The target was a putative NAD(P)H nitroreductase.

Target sequence: MDAQQLLLNRHSQPRLTEPGPNPDQLQLILQAALRAPDHAMLKPYEFVVAQEEGLNRLGEIFFESAQASGDSGESLARARLLPTRAPMVITVIAKVTEHPKVPPIEQHLTAGCALLQMQQMALALGLGGVWRSGNFARDNVVRDAFGLQQQDEIVGFLYLGTPVKATQPTTAKAITPYWRLL

Starting minibinder sequence: QPTIEFFQDDDILGGRIIFPDGSPLEFFRILSDADRSNPEAIRRRARRLARVLRRVAESSPLGLDDDDDDDDDQ

Predicted starting complex, target first:
Amino acid sequence: MDAQQLLLNRHSQPRLTEPGPNPDQLQLILQAALRAPDHAMLKPYEFVVAQEEGLNRLGEIFFESAQASGDSGESLARARLLPTRAPMVITVIAKVTEHPKVPPIEQHLTAGCALLQMQQMALALGLGGVWRSGNFARDNVVRDAFGLQQQDEIVGFLYLGTPVKATQPTTAKAITPYWRLL
Amino acid sequence: QPTIEFFQDDDILGGRIIFPDGSPLEFFRILSDADRSNPEAIRRRARRLARVLRRVAESSPLGLDDDDDDDDDQ
């Protein structure tokens, strides 16, 4: 895929099926994450790769979170099954290092750039992905399950797989309302 | 019974839970240059990772219907 087309056509692809990334594709996806800009080279991230039974285990973590939040019925059942909507889910965690020149926000942004790089690599490989976050990314039950410390953050859950519909070029977006000359 | 494996490869300190069907749940922590040169820091991070893996491996799954679509907003 042409590099400009890759960058201009990035979009969320929520409907994903088998196959997920194979081992060689996963290696490329993770290598792309390491290209994120990283002030002081702190490596402020951890990646948790779930597939197959690991998806069910992630679903149990979401279920516990939803239950602790007072959810019931269909909301609980939905929470348990969310990770199984794709053949692979990568949890991207910002692991913050106390540093005199690199505040936590810069480290969180580096982890977010790593996630975006993974989504772009997946698209380049003919896969699809969607970056999800929401309440589970901020919830203490989920944070505790992954051993997050106070300034760490779950940046998101990257769902990866084969898109149910073929990837289509996106329409160019107008930029006028979002910038001006100084 | 799930099994737990640890590994280190260059700047990756990782672990995996291997479920009875052979599938993995994998954790990849990337060591900074400072950490990589500090064996005590590596051991401390490995111990924390081991606690996380044991806790996650002990969770019990329940099977339910998955016919709902989810919000994919970012």

All structures and effects on binding described here came from computation, and none was measured.

Trial 1 applied Phe28→His, Val52→Tyr, Asp71→Thr and Asp72→Phe to the starting binder, which served as the parent sequence until outperformed. Binder Phe28, in the third strand, lay against target Leu30, Phe47 and Val49 and formed a backbone hydrogen bond with Phe47. Binder Val52, in the second helix, touched target Phe146, while the C-terminal aspartates only grazed the target. The variant underperformed in silico and could not be placed reliably on the target. Adding polar groups at hydrophobic contacts may have been costly, but no single edit could be blamed.

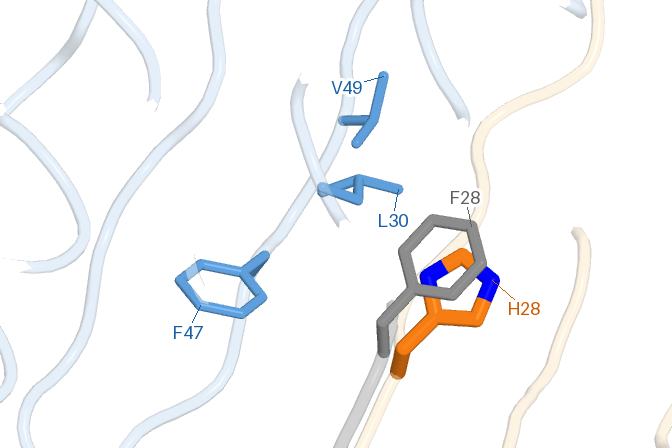
Phe28→His with target Leu30, Phe47 and Val49, showing the old side chain in gray, the new one in orange and target residues in blue. These views use one predicted model apiece and draw its polar contacts as dashes; the text goes by what most predictions agree on, which may be fewer bonds.

Trial 2 combined Glu26→Phe, Ser59→Glu, Asp68→Glu and Gln74→His. Binder Glu26 made a backbone hydrogen bond with target Val49, and the loop residue Ser59 touched and hydrogen-bonded to target Arg57. Asp68 had no stable contact, and Gln74 only brushed target Arg10, Ser12 and Trp131. The predicted effect was negative. No dependable binding mode emerged, leaving the cause unresolved.

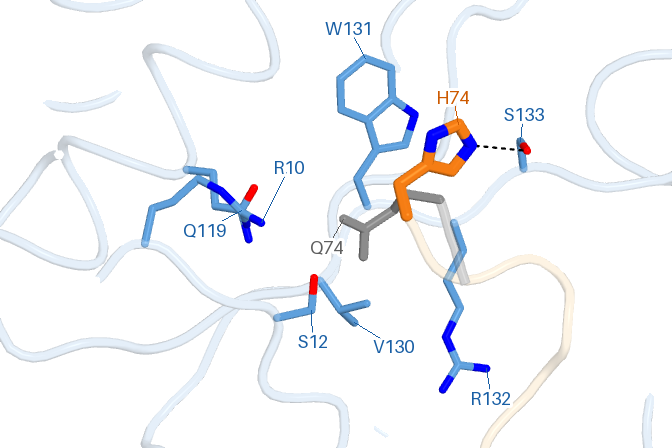
Gln74→His with target residues including Arg10, Ser12 and Trp131.

Trial 3 tested Arg29→Ala alone. In the binder's third strand, Arg29 rested on target Glu46 and formed a salt bridge with it, although it also sat near the like-charged target Lys95. The modelled interface deteriorated, and the binder's position became uncertain. Alanine can supply neither the charge nor the reach of arginine, so the pairing with Glu46 was probably worth more than any relief from repulsion by Lys95.

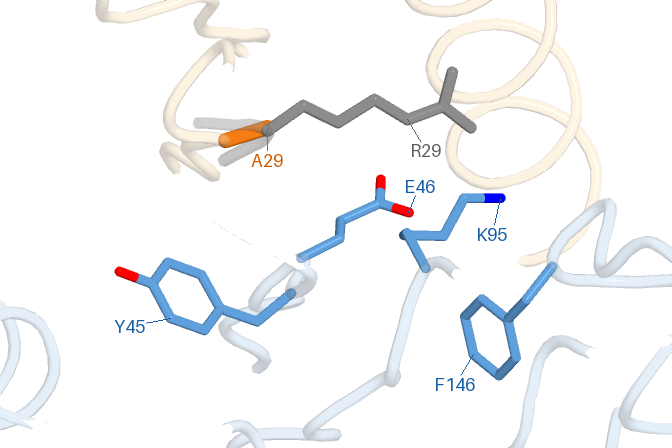
Arg29→Ala with target Tyr45, Glu46, Lys95 and Phe146.

Trial 4 made the edit Phe27→Ile in the same strand, where the ring contacted target Val48 and Phe146. The predicted effect was strongly negative, with no well-defined complex. Isoleucine is hydrophobic and well suited to strands, so the likely problem was shape: a shorter, branched side chain may not fill the space occupied by a flat aromatic ring.

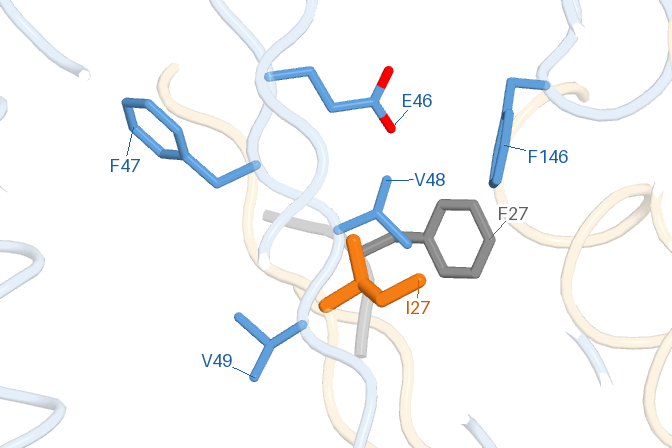
Phe27→Ile with target residues including Glu46, Val48 and Phe146.

Trial 5 introduced Phe28→Tyr, Leu64→Lys, Asp68→Ala and Asp72→Leu. Binder Phe28 covered target Leu30, Phe47 and Val49. Leu64 made marginal contact with target Leu81, as did Asp72 with target Ser12 and Trp131, and Asp68 had no lasting partner. This variant underperformed the parent sequence in silico, and its placement was unreliable. A tyrosine hydroxyl may have suited the nonpolar patch poorly, though the accompanying edits could also have been responsible.

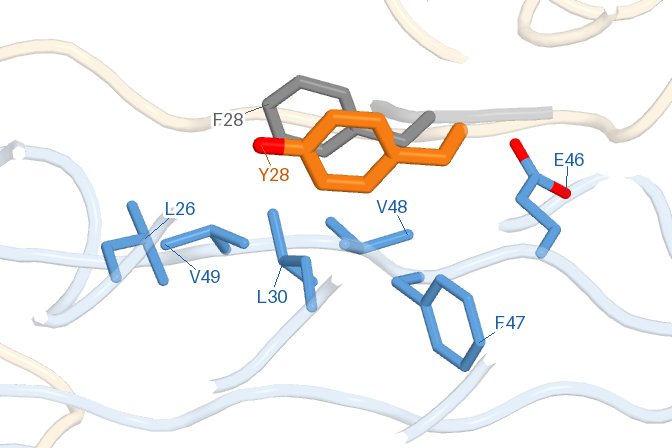
Phe28→Tyr with target residues including Leu30, Phe47 and Val49.

Trial 6 examined Ile30→Phe, at the end of the binder's third strand, where isoleucine touched target Leu34, Lys43 and Tyr45. The modelled interface improved greatly. Phe30 kept those contacts and also reached target Phe47, while binder Asp11 came to rest against target Lys43. The larger ring probably filled this largely hydrophobic site more completely and provided an aromatic partner for Tyr45 and Phe47. The variant became the parent sequence.

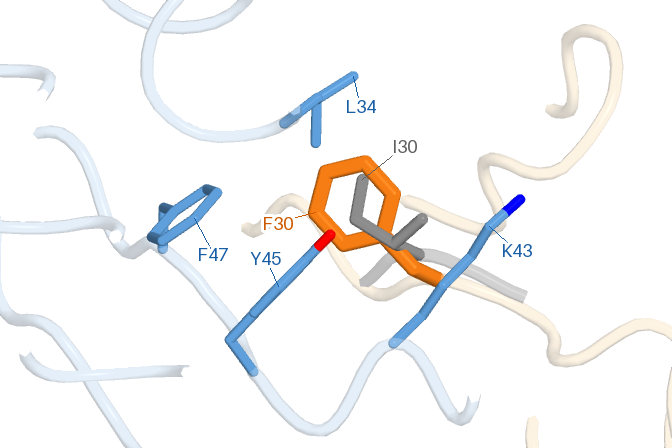
Ile30→Phe with target Leu34, Lys43, Tyr45 and Phe47.

Trial 7 brought together Leu25→Thr, Phe27→Leu, Leu31→Pro and Leu62→Glu. Binder Leu25 lay on target Val48, Ala50, Gly54 and Arg57, and Phe27 on target Val48 and Phe146. Leu31 skimmed target Lys43, and Leu62 skimmed target Glu60 and Arg80. The variant underperformed by a wide margin in silico and had no credible docked arrangement. Shrinking both side chains over Val48 was a plausible cause, consistent with trial 4, although the proline and the added charge were not tested separately.

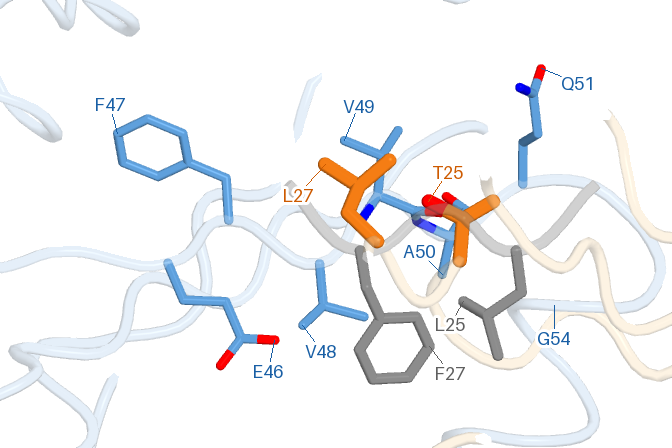
Leu25→Thr and Phe27→Leu with target residues including Val48, Ala50 and Gly54.

Trial 8 comprised Phe19→Leu, Asp21→Glu, Leu25→Arg and Phe27→Arg. Phe19, in the binder's second strand, sat against target Glu53, Gly54 and Arg57, and the loop residue Asp21 lay near the like-charged target Glu52 and Glu53. Leu25 and Phe27 shared the surface around target Val48. The modelled interface deteriorated sharply, to the point that the binder could not be positioned with confidence. Burying arginines on a hydrophobic surface, close to target Arg57, would be expected to be unfavorable, but the edits' individual contributions remained unknown.

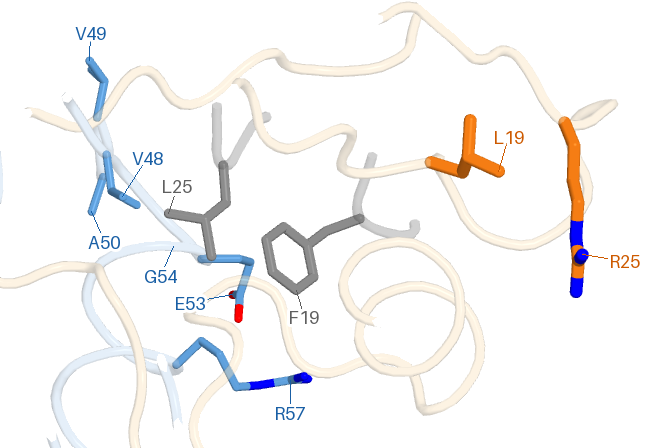
Leu25→Arg and Phe19→Leu with target residues including Val48, Glu53, Gly54 and Arg57.

Trial 9 tested Ser32→Thr in the loop after the binder's third strand, where serine touched target Leu42. The predicted effect was negative. Thr32 still touched Leu42, and binder Leu31 gained a backbone hydrogen bond to target Lys43, while binder Asp11 lost its contact with that lysine. The added methyl group may have shifted the loop, but these small changes did not clearly explain the result.

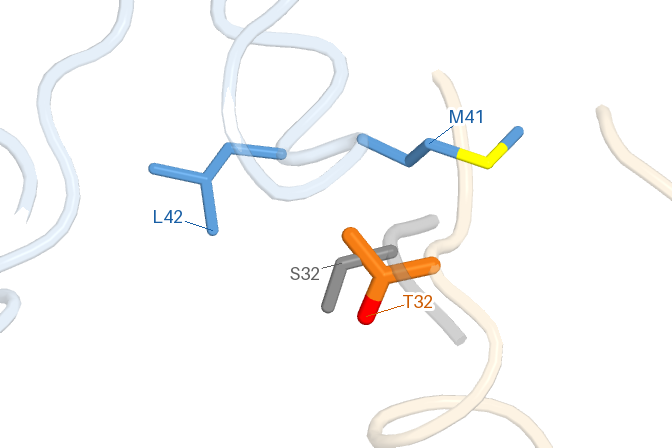
Ser32→Thr with target Met41 and Leu42.

Trial 10 combined Phe28→Val, Ala57→Tyr, Ser59→Gly and Pro61→His. Binder Phe28 contacted target Leu30, Phe47 and Val49. Binder Ala57 and Ser59 both hydrogen-bonded through their backbones to target Arg57, and Pro61 had no persistent contact. In silico, the variant underperformed severely, and no trustworthy complex was obtained. Valine may have been too short for its patch, or gaining a glycine and losing a proline may have loosened the loop beside target Arg57.

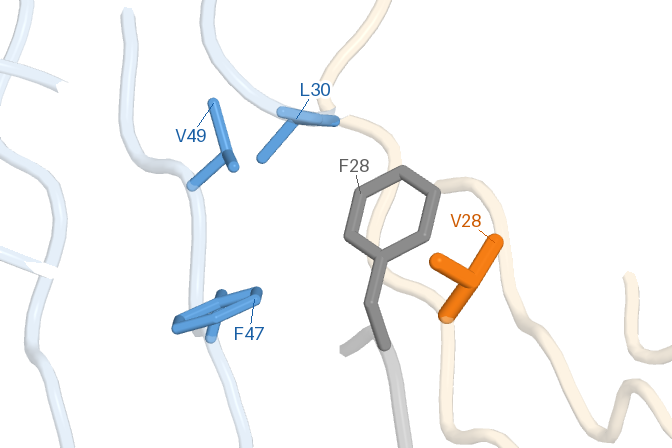
Phe28→Val with target Leu30, Phe47 and Val49.

Trial 11 made the single edit Glu26→Thr, at the binder strand position whose backbone paired with target Val49. The predicted effect was neutral, and the parent sequence was retained. Thr26 made the same hydrogen bond, as would be expected for a main-chain contact when the new residue fits readily into a strand.

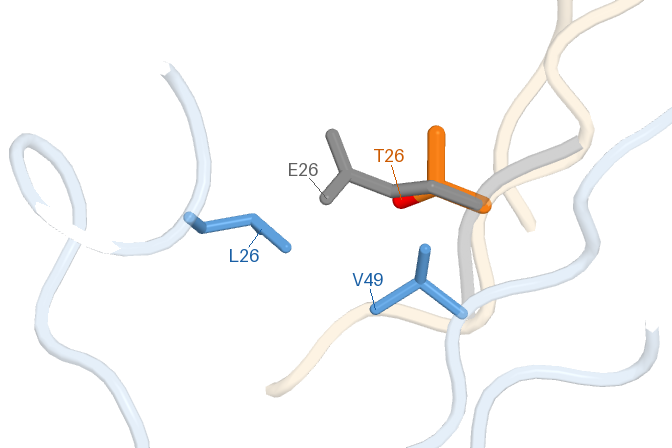
Glu26→Thr with target Leu26 and Val49.

Trial 12 introduced Ser23→Thr at the beginning of the binder's third strand, where serine lay against target Glu52. The modelled interface deteriorated markedly. Thr23 remained against Glu52, and binder Arg48 gained a contact with target Gln149, neither of which accounted for the decline. One possibility is that a branched side chain strained the adjoining turn.

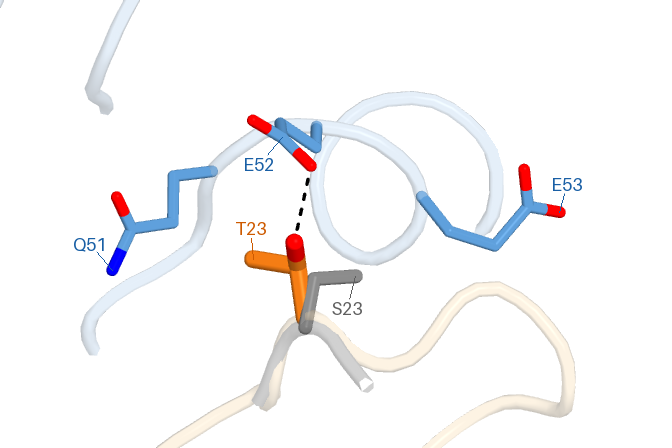
Ser23→Thr with target Gln51, Glu52 and Glu53.

Trial 13 tested Val56→Phe in the binder's second helix. The valine touched target Arg57 and hydrogen-bonded to it through the backbone. The variant outperformed the parent sequence in silico and replaced it. Phe56 preserved the hydrogen bond and extended to target Ile61, Ala145 and Phe146, suggesting that it occupied a hydrophobic site beyond the reach of valine. Binder Arg55 exchanged its hydrogen bond to the backbone of target Asp144 for a salt bridge with target Glu64 and contact with Ala145. Binder Glu58 gained a backbone hydrogen bond to target Arg57, while binder Leu25 lost contact with target Val48.

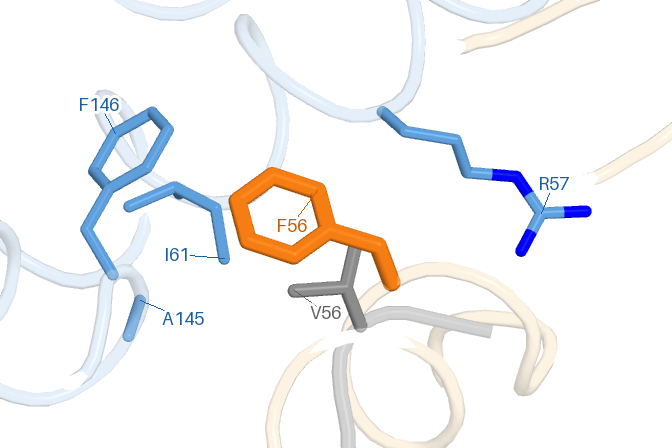
Val56→Phe with target Arg57, Ile61, Ala145 and Phe146.

Trial 14 repeated Glu26→Thr in the parent sequence that now carried Phe56, where binder Glu26 still paired with the backbone of target Val49. The modelled interface was essentially unchanged, and the edit was not kept. The hydrogen bond again persisted, suggesting that the glutamate side chain contributed little.

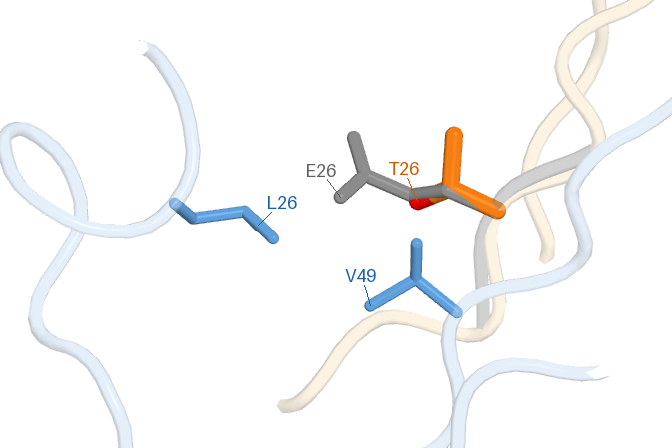
Glu26→Thr with target Leu26 and Val49.

Trial 15 returned to Ser32→Thr, with binder Ser32 now only grazing target Leu42. The variant performed on a par with the parent sequence in silico and was set aside. Thr32 made fuller contact with Leu42, without predicted benefit. The contrast with trial 9 suggested that tolerance for this edit depended on the rest of the binder.

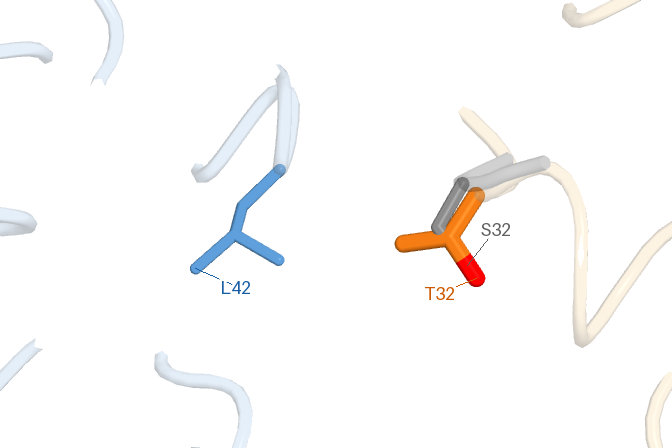
Ser32→Thr with target Leu42.

Trial 16 examined Pro2→Gln near the binder's N-terminus, where proline made only glancing contact with target Arg57. The predicted effect was negligible, so the parent sequence stood. Gln2 formed a hydrogen bond to Arg57, but binder Glu58 lost its own bond to that residue, and binder Phe27 lost contact with target Phe146. The gain and losses may have cancelled.

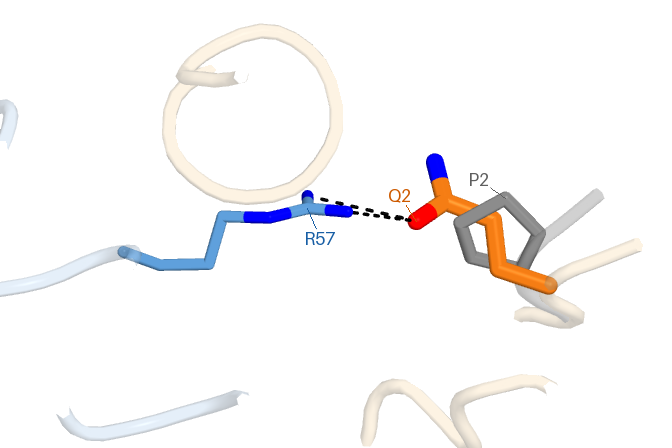
Pro2→Gln with target Arg57.

Trial 17 tested Asp11→Gln at a binder loop residue that touched target Lys43 and formed a salt bridge with it. The modelled interface neither improved nor deteriorated appreciably, and the edit was not carried forward. Gln11 barely reached the lysine. The salt bridge therefore seemed dispensable, perhaps because water competes effectively for charges at the rim of an interface.

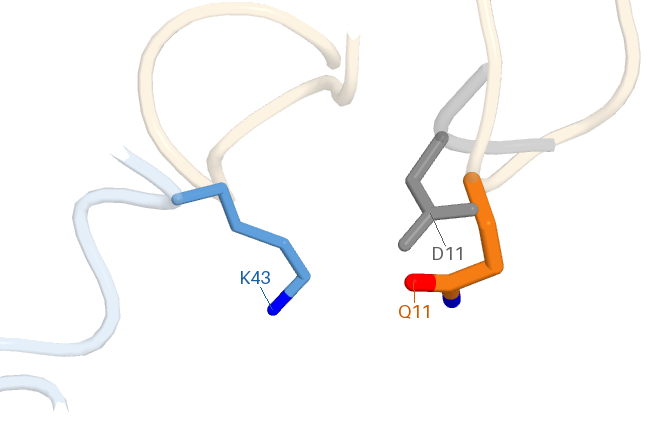
Asp11→Gln with target Lys43.

Trial 18 applied Glu26→Thr, Phe28→Leu, Asp33→Pro and Leu49→Ile. Binder Glu26 and Phe28 paired with the backbones of target Val49 and Phe47, respectively, and the Phe28 ring touched target Leu30 and Val49. Binder Asp33, in the first helix, and Leu49, in the second, had no stable target contacts. The predicted effect was positive, and all four edits were retained.

Both backbone pairings survived. Leu28 touched target Leu30 but not Val49, Pro33 met target Met41, and Ile49 remained out of contact. Binder Leu25 regained target Val48, Phe27 exchanged target Phe146 for Glu46, and Arg29 hydrogen-bonded to the backbone of target Lys43, which binder Asp11 no longer contacted. Proline may have stabilized the start of its helix while adding nonpolar contact, but no edit could be credited individually, and Glu26→Thr alone had been neutral.

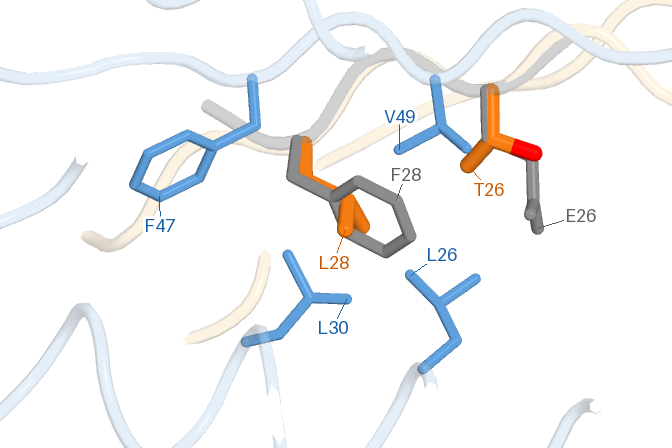
Phe28→Leu and Glu26→Thr with target Leu26, Leu30, Phe47 and Val49.

The best design overall carried Ile30→Phe, Val56→Phe and the edits of trial 18. It far outperformed the starting binder in silico, and its interface was predicted with confidence.

Final sequence: QPTIEFFQDDDILGGRIIFPDGSPLTFLRFLSPADRSNPEAIRRRARRIARVLRRFAESSPLGLDDDDDDDDDQ

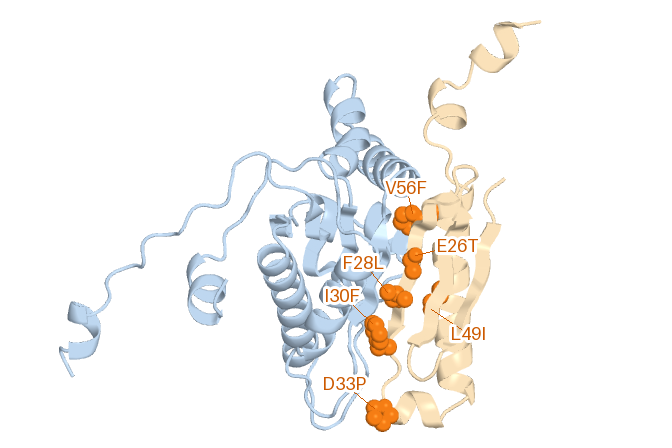
The final complex, with the target in pale blue, the binder in pale orange and side chains that differ from the start as orange spheres.

The predictions favored a binder strand paired with the backbone of target Phe47 and Val49 through binder positions 28 and 26, flanked by well-fitted hydrophobic side chains. The clearest gains came from phenylalanine at binder position 30, against target Leu34, Tyr45 and Phe47, and at position 56, against target Ile61, Ala145 and Phe146. The models also favored keeping binder Phe27 over target Val48, binder Arg29 opposite target Glu46, and the small Ser23 beside target Glu52. Binder Phe19, Leu25 and Val52 supplied further nonpolar contact, and the backbone around binder positions 56 to 59 held target Arg57, although edits to Phe19, Leu25, Val52, Ala57 and Ser59 were tested only in combination. Position 26 accepted glutamate or threonine, and position 28 appeared to suit phenylalanine or leucine.

The predictions argued against removing the ring at binder position 27, truncating Arg29 or adding a branch at position 23, and less conclusively against polar or charged groups at positions 25 and 28. Peripheral polar contacts, such as those of binder positions 2 and 11, offered little predicted advantage compared with filling the target's hydrophobic sites.